# A Nanobody Against a DUF2498 Family Protein, Variant by Variant

The target is a DUF2498 family protein from *Vibrio ostreicida*.

Target sequence: MNKKQIISKSDLILIANHLIQQHSDYLPDMRADSVSEQNGVVVFKGDCLLDKHGFPSTHTPKAFNIFKYLTLRLSKEFTLQP

Starting nanobody, numbered sequentially from its first residue: EVQLVESGGGTVQPGGSLRLSCEVSGTISSIYEMGWDRQAPGKQRELVATIRSDGTTNYADSVKGRFAISRDKDKNTVYLEMNNLKPEDTAVYYCDVAQIFRRTRRIEHSWGQGTQVTVSS

Modelled complex:
Amino acid sequence: MNKKQIISKSDLILIANHLIQQHSDYLPDMRADSVSEQNGVVVFKGDCLLDKHGFPSTHTPKAFNIFKYLTLRLSKEFTLQP
Amino acid sequence: EVQLVESGGGTVQPGGSLRLSCEVSGTISSIYEMGWDRQAPGKQRELVATIRSDGTTNYADSVKGRFAISRDKDKNTVYLEMNNLKPEDTAVYYCDVAQIFRRTRRIEHSWGQGTQVTVSS
């Protein structure tokens, strides 16, 4: 199975946020808000739950792990429309 | 925007060693994590190793004990020392970096173009 589905950015972000909400490490403010494609992967950006001073909080590692998981997981199935 | 340039790939016999390097350049803010992923022909991309800004490392079970990740903070360079290489380690190895942008409170990930590692008898 090597053929990826072509998808719009907006649709892929919806799928990503659905997966985020189902993830065991989900926290309420955790969202993906953009996606781009680079070097064979779809890369998500979003809130990393920094503390009030702008440093990583105790939640930041979970947010980071989820965003990386999304890239590795969704890059198997999807490529962005040109 | 950042550029990631991998080097150090090549062909080696089983049991051999290679050292991969990745230099990050361009617009660098606060690097939170650097790492290596790999993709073998016909396989899915998989995590190999990561190193966080606090020095914490993580490895895939399949490479634990054989691979070592390290970082030169002064050069924004990450290394992967690969020892006791096996044919199943054959893949394109990709460097990745995650940065934190404090003003926008966001994580941004970037991946390189990859370097080929081939382990063949």
């Amino acid at each position: 199975m090597n053929k990826k589905q072509i998808i719009s950015k907006s649709d892929l972000i919806l799928i990503a946020n659905h997966l985020i909400q189902q993830h065991s490490d989900y926290l309420p403010d955790m969202r993906a808000d953009s996606v781009s494609e680079q070097n064979g992967v779809v890369v998500f950006k979003g809130d990393c739950l920094l503390d009030k001073h702008g440093f990583p909080s105790t939640h930041t590692p979970k947010a980071f792990n989820i965003f990386k998981y999304l890239t590795l997981r969704l890059s198997k199935e999807f490529t962005l429309q040109p | 925007e950042v550029q990631l340039v991998e080097s150090g790939g090549g062909t080696v016999q089983p049991g051999g060693s290679l050292r991969l390097s990745c230099e990050v350049s361009g617009t660098i803010s606060s690097i939170y994590e650097m790492g290596w992923d790999r993709q073998a022909p016909g396989k899915q991309r998989e995590l190999v190793a990561t190193i966080r800004s606090d020095g914490t490392t993580n490895y895939a079970d399949s490479v634990k004990g054989r691979f070592a990740i390290s970082r030169d903070k002064d050069k924004n360079t990450v290394y992967l020392e690969m020892n006791n290489l096996k044919p199943e380690d054959t893949a394109v190895y990709y460097c990745d970096v995650a940065q934190i942008f404090r003003r926008t409170r966001r994580i941004e990930h970037s991946w390189g173009q990859g370097t080929q590692v081939t382990v063949s008898s």

Every structure and every effect on binding described here is computed from models, and none has been tested by experiment.

## R105Q

Against the target, the R105Q variant is predicted to perform on par with the baseline, here the starting nanobody, which stays in place. Arg105 lies in CDR3. Its side chain hydrogen-bonds to the backbone of the target's Leu50 and Asp51, while its own backbone pairs with that of Cys48. Gln105 loses the side-chain bonds but keeps the backbone pairing and the packing against Leu50. Those retained contacts may be enough to hold this stretch of the loop.

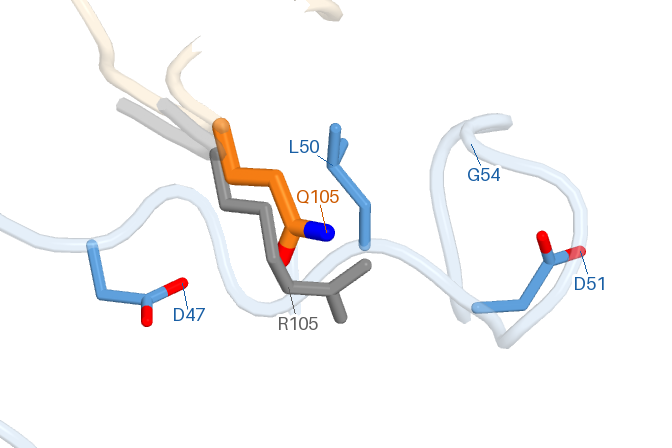
Close-up of R105Q, with the old side chain in gray, the new one in orange and the target's Asp47, Leu50, Asp51 and Gly54 in blue. These views use one predicted model apiece and draw its polar contacts as dashes; some don't hold up in repeat predictions, and the text doesn't count them.

## E33W + R102F

Following E33W + R102F, the modelled complex is less stable, so the baseline is unchanged. In CDR1, Glu33 packs on the target's Phe64 and forms a salt bridge with its Lys68; Trp33 touches both residues but carries no charge to pair with the lysine. In CDR3, Arg102 hydrogen-bonds to the backbone of His53 and Gly54, and Phe102 replaces those bonds with packing on Leu50 and Gly54. Lost polar contacts probably matter, but the pair of mutations does not show which matters more.

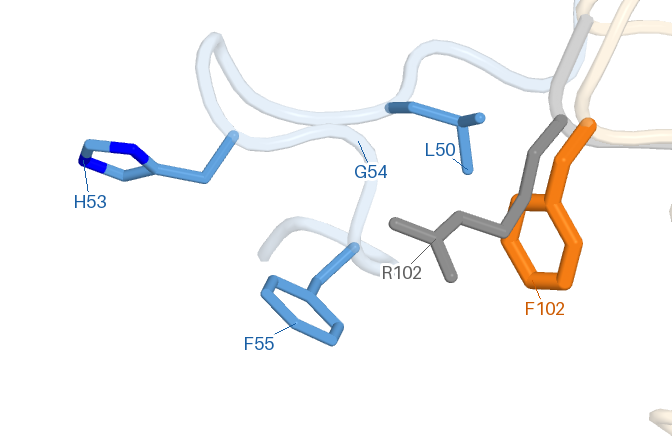
Close-up of R102F beside the target's Leu50, His53, Gly54 and Phe55.

## S110Y

S110Y probably improves binding, and the predicted gain is large; the variant becomes the new baseline. Position 110 is at the end of CDR3, at the margin of the interface, where both Ser110 and Tyr110 only graze the target's Gln38. Elsewhere, the backbone of the binder's His109 gains a hydrogen bond to Gln38, and Arg52 now packs on Pro61. The larger side chain may help settle the loop, though its own contacts do not account for so large an effect.

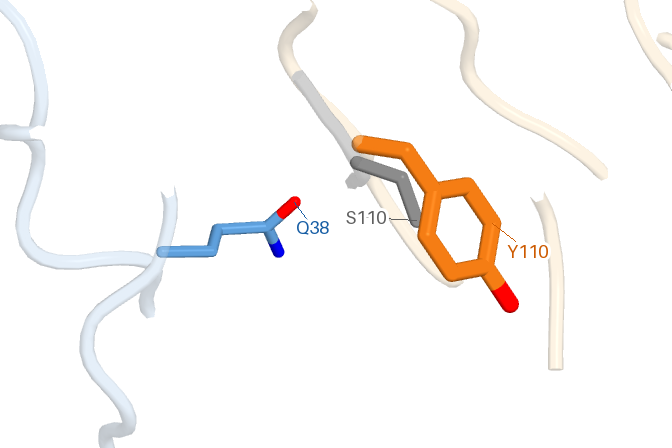
Close-up of S110Y near the target's Gln38.

## Y32K + Y110T

Scored Y32K + Y110T. Predicted verdict: a large loss. The baseline keeps both tyrosines. Tyr32, in CDR1, packs on the target's Pro56 and Phe64, whereas Lys32 reaches only Phe64. Thr110 still grazes Gln38, but the backbone bond from His109 to that residue disappears. A flexible, charged lysine is a plausible poor substitute for an aromatic ring beside proline and phenylalanine, yet the smaller residue at 110 could also contribute.

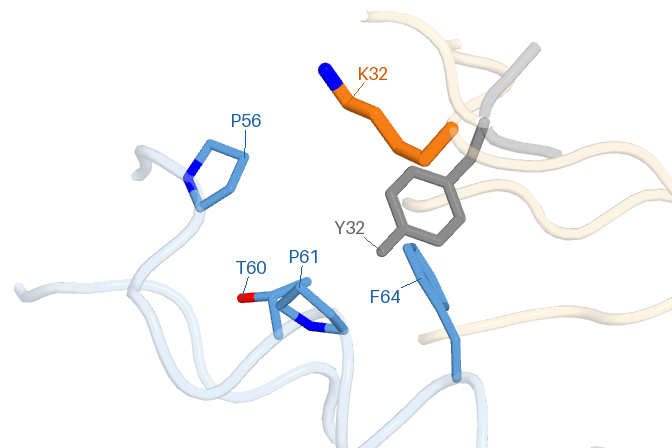
Close-up of Y32K with the target's Pro56, Thr60, Pro61 and Phe64.

## A98G + E108R + H109F

The predicted outcome for A98G + E108R + H109F, with the baseline as the point of comparison, is a gain, and all three CDR3 mutations are carried forward. Gly98 gives up most of Ala98's contact with the target's Phe64. At 108, a salt bridge with Lys45 gives way to an arginine that packs on the same lysine despite their like charges. Phe109 keeps the packing on Phe64 and Lys68 and adds Phe67. That greasy, aromatic contact is an attractive explanation, but the three mutations are not separated.

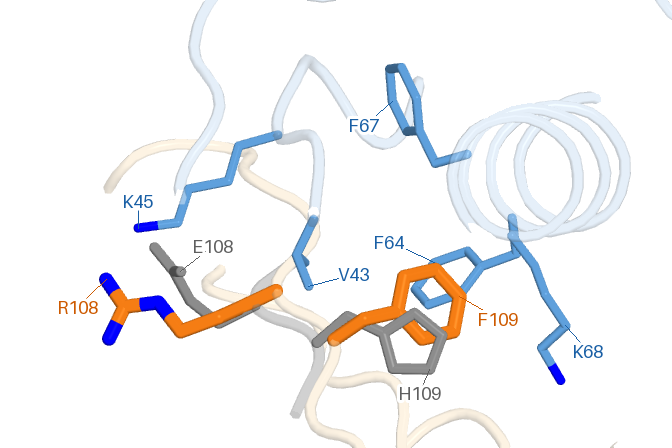
Close-up of H109F and E108R with the target's Val43, Lys45, Phe64, Phe67 and Lys68.

## E33Q + F109E

Against the target, the E33Q + F109E variant is predicted to perform far worse than the baseline, which stays as it was. Gln33 barely meets Phe64 and Lys68 and cannot form Glu33's salt bridge, although the binder's Asp37 now pairs with Lys68. Glu109 makes only glancing contacts where Phe109 packed firmly, and the backbone bond to Gln38 is gone. A charged group probably sits poorly beside the target's two phenylalanines, but the loss cannot be assigned to one mutation here.

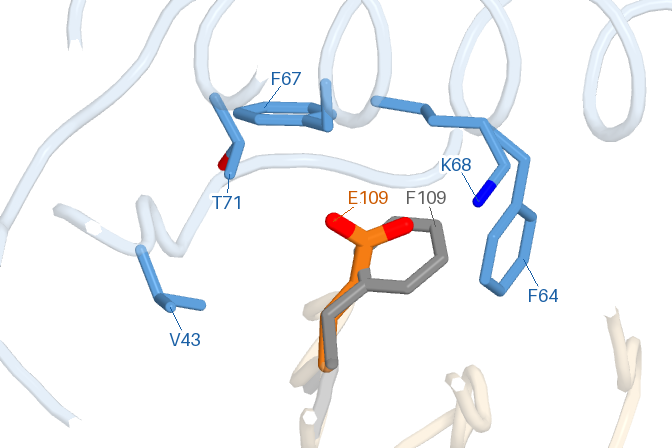
Close-up of F109E among the target's Val43, Phe64, Phe67, Lys68 and Thr71.

## D96Q + R106F + F109Y

Following D96Q + R106F + F109Y, the modelled complex is much less stable, and the baseline holds. All three positions are in CDR3. Gln96 loses Asp96's salt bridge with the target's Lys68. Phe106 packs on Asp33, Lys45 and Gly46, but lacks Arg106's salt bridge to Asp33 and hydrogen bond to Ser34. Tyr109 retains the packing on Phe64, Phe67 and Lys68 while losing the backbone bond to Gln38. The removal of two charge pairs is a likely factor, with the individual shares unknown.

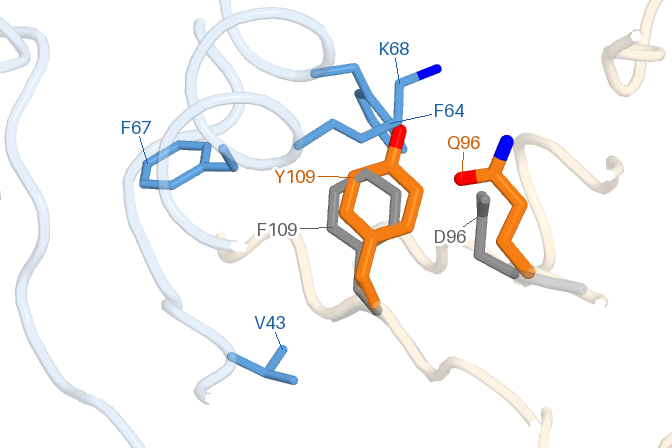
Close-up of F109Y and D96Q near the target's Val43, Phe64, Phe67 and Lys68.

## Y110I

Y110I probably makes no difference to binding, and the baseline retains Tyr110. Ile110 grazes the target's Gln38 just as the tyrosine does, with no other change in contacts. Since isoleucine has neither a ring nor a hydroxyl, the prediction suggests that position 110 needs bulk more than anything specific to tyrosine.

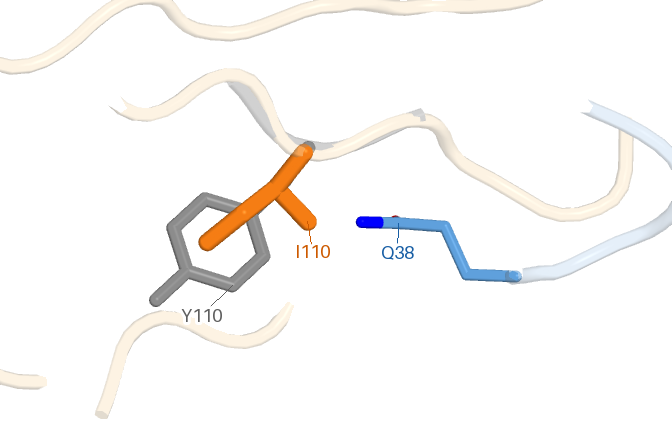
Close-up of Y110I near the target's Gln38.

## F109D

Scored F109D. Predicted verdict: a large loss, leaving the baseline as it was. Phe109 packs on the target's Phe64, Phe67 and Lys68, and its backbone bonds to Gln38. The model cannot place Asp109 reliably, so its contacts are unknown. Because this mutation stands alone, the predicted loss does belong to position 109: a small, charged side chain is probably a poor replacement for an aromatic one beside two phenylalanines, even with a lysine nearby.

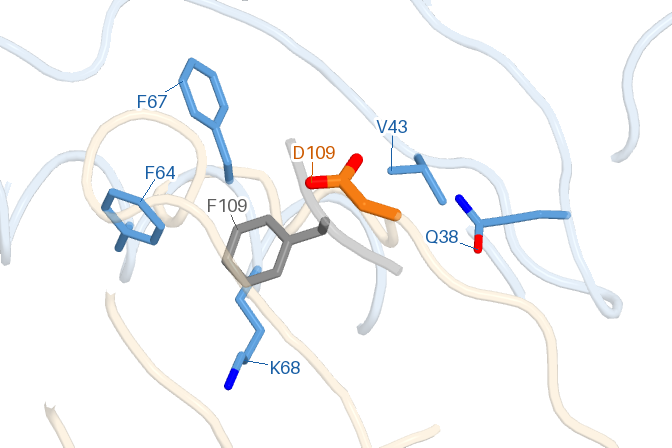
F109D laid onto the earlier design's pose, with the target's Gln38, Val43, Phe64, Phe67 and Lys68.

## S30D + F101Y

The predicted outcome for S30D + F101Y, with the baseline as the point of comparison, is a gain, and both mutations join the baseline. Residue 30 is in CDR1 and residue 101 in CDR3; neither has a steady contact with the target before or after the change. Small shifts appear elsewhere: Tyr32 also packs on Pro61, and Arg106 on Gly46, while Arg102 loses its bond to the backbone of His53. These contacts do not clearly explain the gain, nor show which mutation produces it.

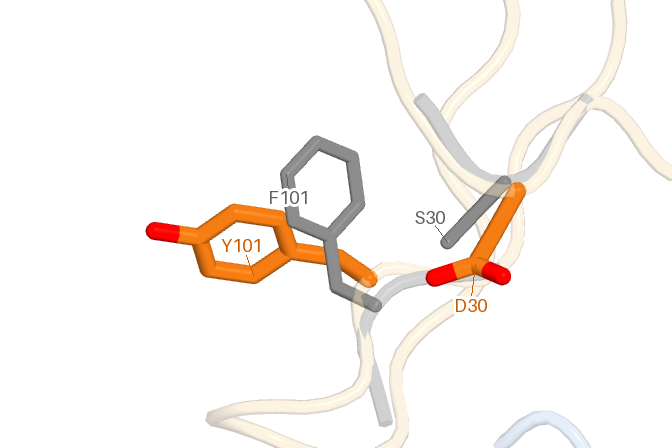
Close-up of F101Y and S30D, with no target residue close enough to be drawn.

## R52H + I100L

Against the target, the R52H + I100L variant is predicted to perform far worse than the baseline, which is retained. Arg52, in CDR2, packs on the target's Pro61 and hydrogen-bonds to that residue's backbone and to Asn65; His52 has no steady contact at all. In CDR3, Leu100 packs on the same four residues as Ile100: Cys48, Leu50, Pro56 and Phe64. The shorter histidine is therefore the likelier cause, though the variant does not isolate it.

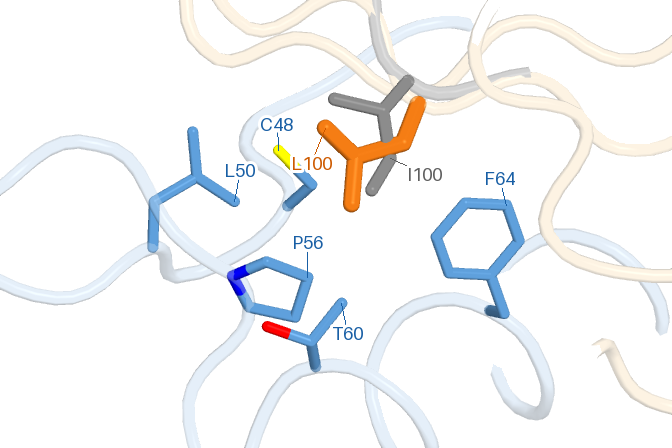
Close-up of I100L with the target's Cys48, Leu50, Pro56, Thr60 and Phe64.

## G98N

Following G98N, the modelled complex is much less stable, so Gly98 stays in the baseline. This CDR3 glycine only brushes the target's Phe64. Asn98 has no reliable modelled position, so its contacts cannot be read. The mutation is tested alone, and a plausible reason for the loss is that a larger, polar side chain fits poorly next to Phe64.

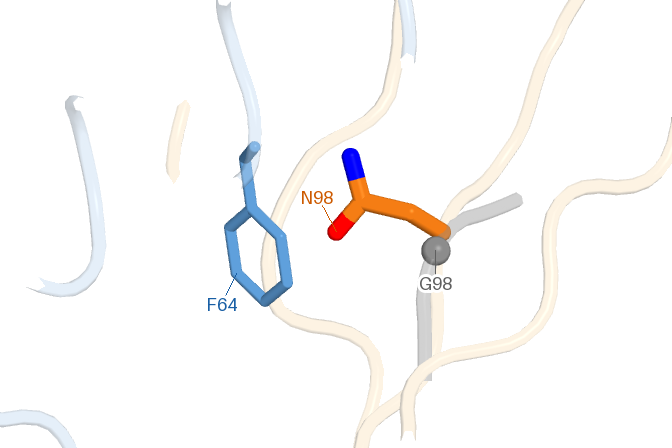
Close-up of G98N beside the target's Phe64.

## Y32L + I107P

Y32L + I107P probably impairs binding, by a large margin, and the baseline does not change. Tyr32 packs on the target's Pro56, Thr60, Pro61 and Phe64. Ile107, in CDR3, packs on Asp47, Cys48, Ala63, Phe64 and Phe67, and its backbone pairs with that of Gly46. Neither new residue is placed with confidence. Proline has no backbone hydrogen to donate and is rigid, which may disrupt the loop, but the loss of Tyr32 may count as well.

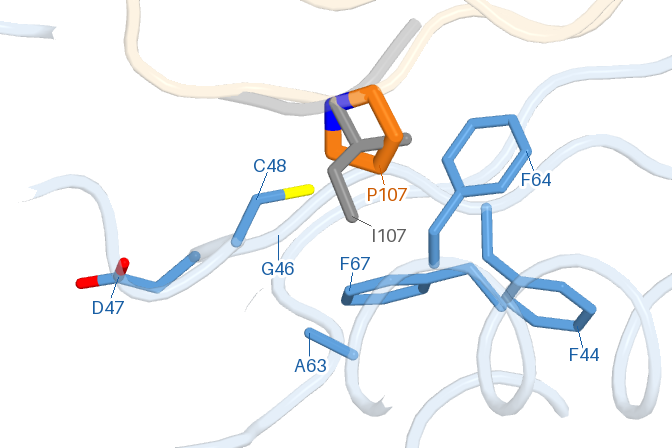
Close-up of I107P with the target's Phe44, Gly46, Asp47, Cys48, Ala63, Phe64 and Phe67.

## Y32W + E33I + R106P

Scored Y32W + E33I + R106P. Predicted verdict: a large loss, with the baseline kept. The mutations replace Tyr32's packing, Glu33's salt bridge with the target's Lys68, and Arg106's salt bridge with Asp33 and bond to Ser34. None of the new side chains has a dependable pose. Ile33 and Pro106 cannot carry the charges those salt bridges require, which probably hurts; whether tryptophan at 32 does harm is left open.

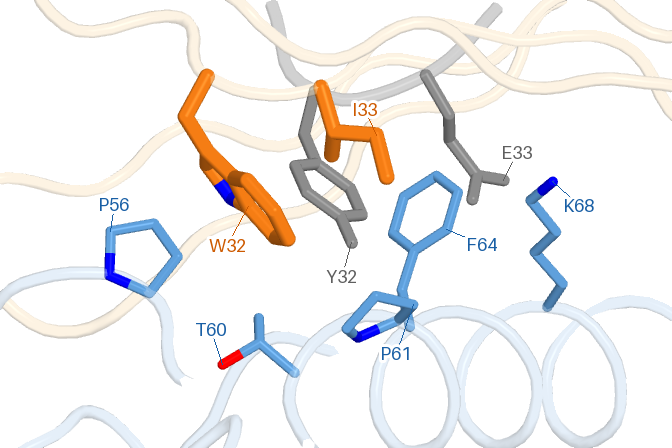
Close-up of Y32W and E33I near the target's Pro56, Thr60, Pro61, Phe64 and Lys68.

## Y32L + T50D

The predicted outcome for Y32L + T50D, with the baseline as the point of comparison, is a large loss, and neither mutation is kept. Leu32 still packs on the target's Pro56 and Phe64 but leaves Thr60 and Pro61. In CDR2, Asp50 gains a salt bridge with Lys68, which Thr50 barely touched. Arg52 meanwhile loses its contacts with Pro61. The new charge pair evidently does not offset the rest in the prediction, perhaps because leucine is smaller than tyrosine and covers less of the surface.

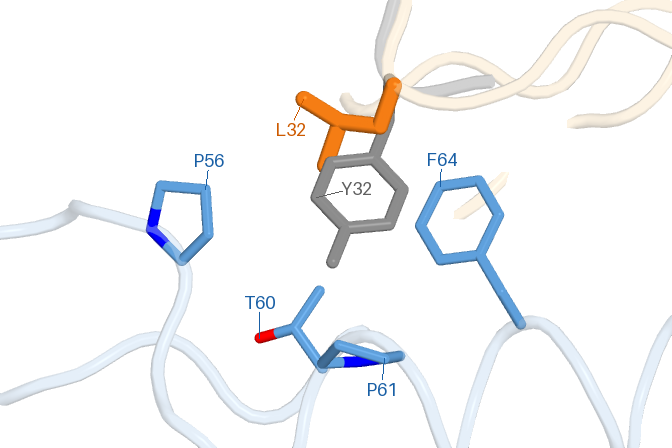
Close-up of Y32L with the target's Pro56, Thr60, Pro61 and Phe64.

## E33Q + I107K

Against the target, the E33Q + I107K variant is predicted to perform far worse than the baseline, which remains unchanged. Gln33 lacks the charge for Glu33's salt bridge with Lys68, and Lys107 replaces an isoleucine packed among Ala63, Phe64 and Phe67. Neither new residue is confidently placed. Putting a charged side chain in such greasy surroundings is probably costly, though the two mutations are not tested apart.

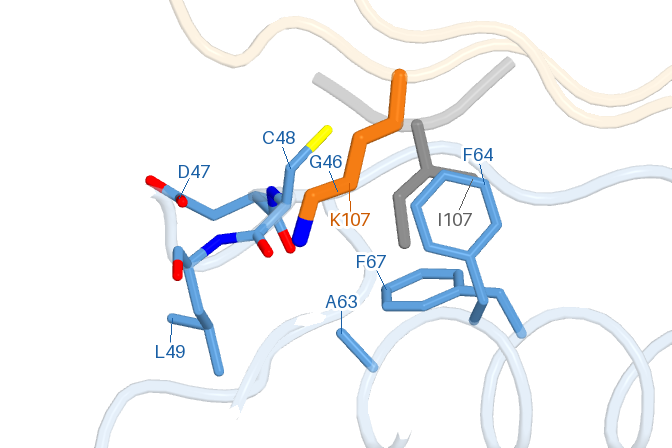
I107K laid onto the earlier design's pose, with the target's Gly46, Asp47, Cys48, Leu49, Ala63, Phe64 and Phe67.

## The final design

The best predicted design carries S30D, A98G, F101Y, E108R, H109F and S110Y, and its predicted advantage over the starting nanobody is large.

Final nanobody sequence: EVQLVESGGGTVQPGGSLRLSCEVSGTISDIYEMGWDRQAPGKQRELVATIRSDGTTNYADSVKGRFAISRDKDKNTVYLEMNNLKPEDTAVYYCDVGQIYRRTRRIRFYWGQGTQVTVSS

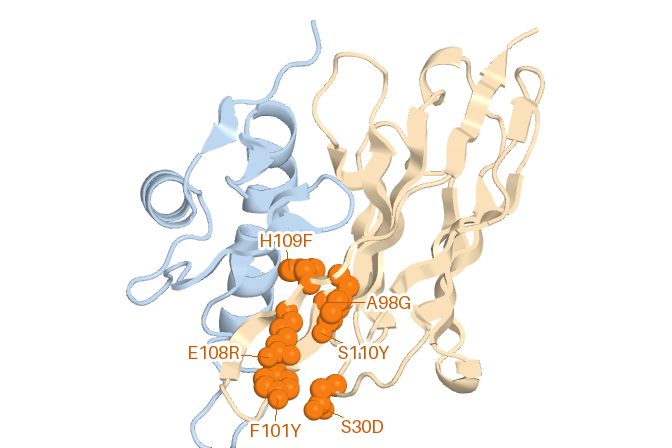
The whole final complex, with the target in pale blue, the binder in pale orange and the side chains that differ from the start as orange spheres.

## What this target wants from a binder

The predictions favor a greasy center ringed by charge pairs. Around the target's Phe64 and Phe67, they favor an aromatic residue at 109 and disfavor an acid there, most clearly in F109D. Ile107 and Tyr32 fill neighboring space; every replacement tried at either position accompanies a loss, but always alongside other mutations. Position 98 should stay small, since asparagine alone is predicted to be costly.

The target's Lys68 calls for acids, supplied by Glu33 and Asp96, and its Asp33 calls for a base, supplied by Arg106. Keeping these charges is the cautious choice, as is keeping Arg52 near Pro61 and Asn65, though none of these was tested alone. An extra salt bridge is no guarantee of a gain, as T50D shows in its pairing with Y32L.

Other positions are more forgiving or less understood. Arg105 tolerates glutamine, and position 110 accepts tyrosine or isoleucine, both predicted to be well ahead of the original serine. The benefits seen with E108R, S30D and F101Y remain tied to their companions, so they are worth keeping but not yet worth turning into rules.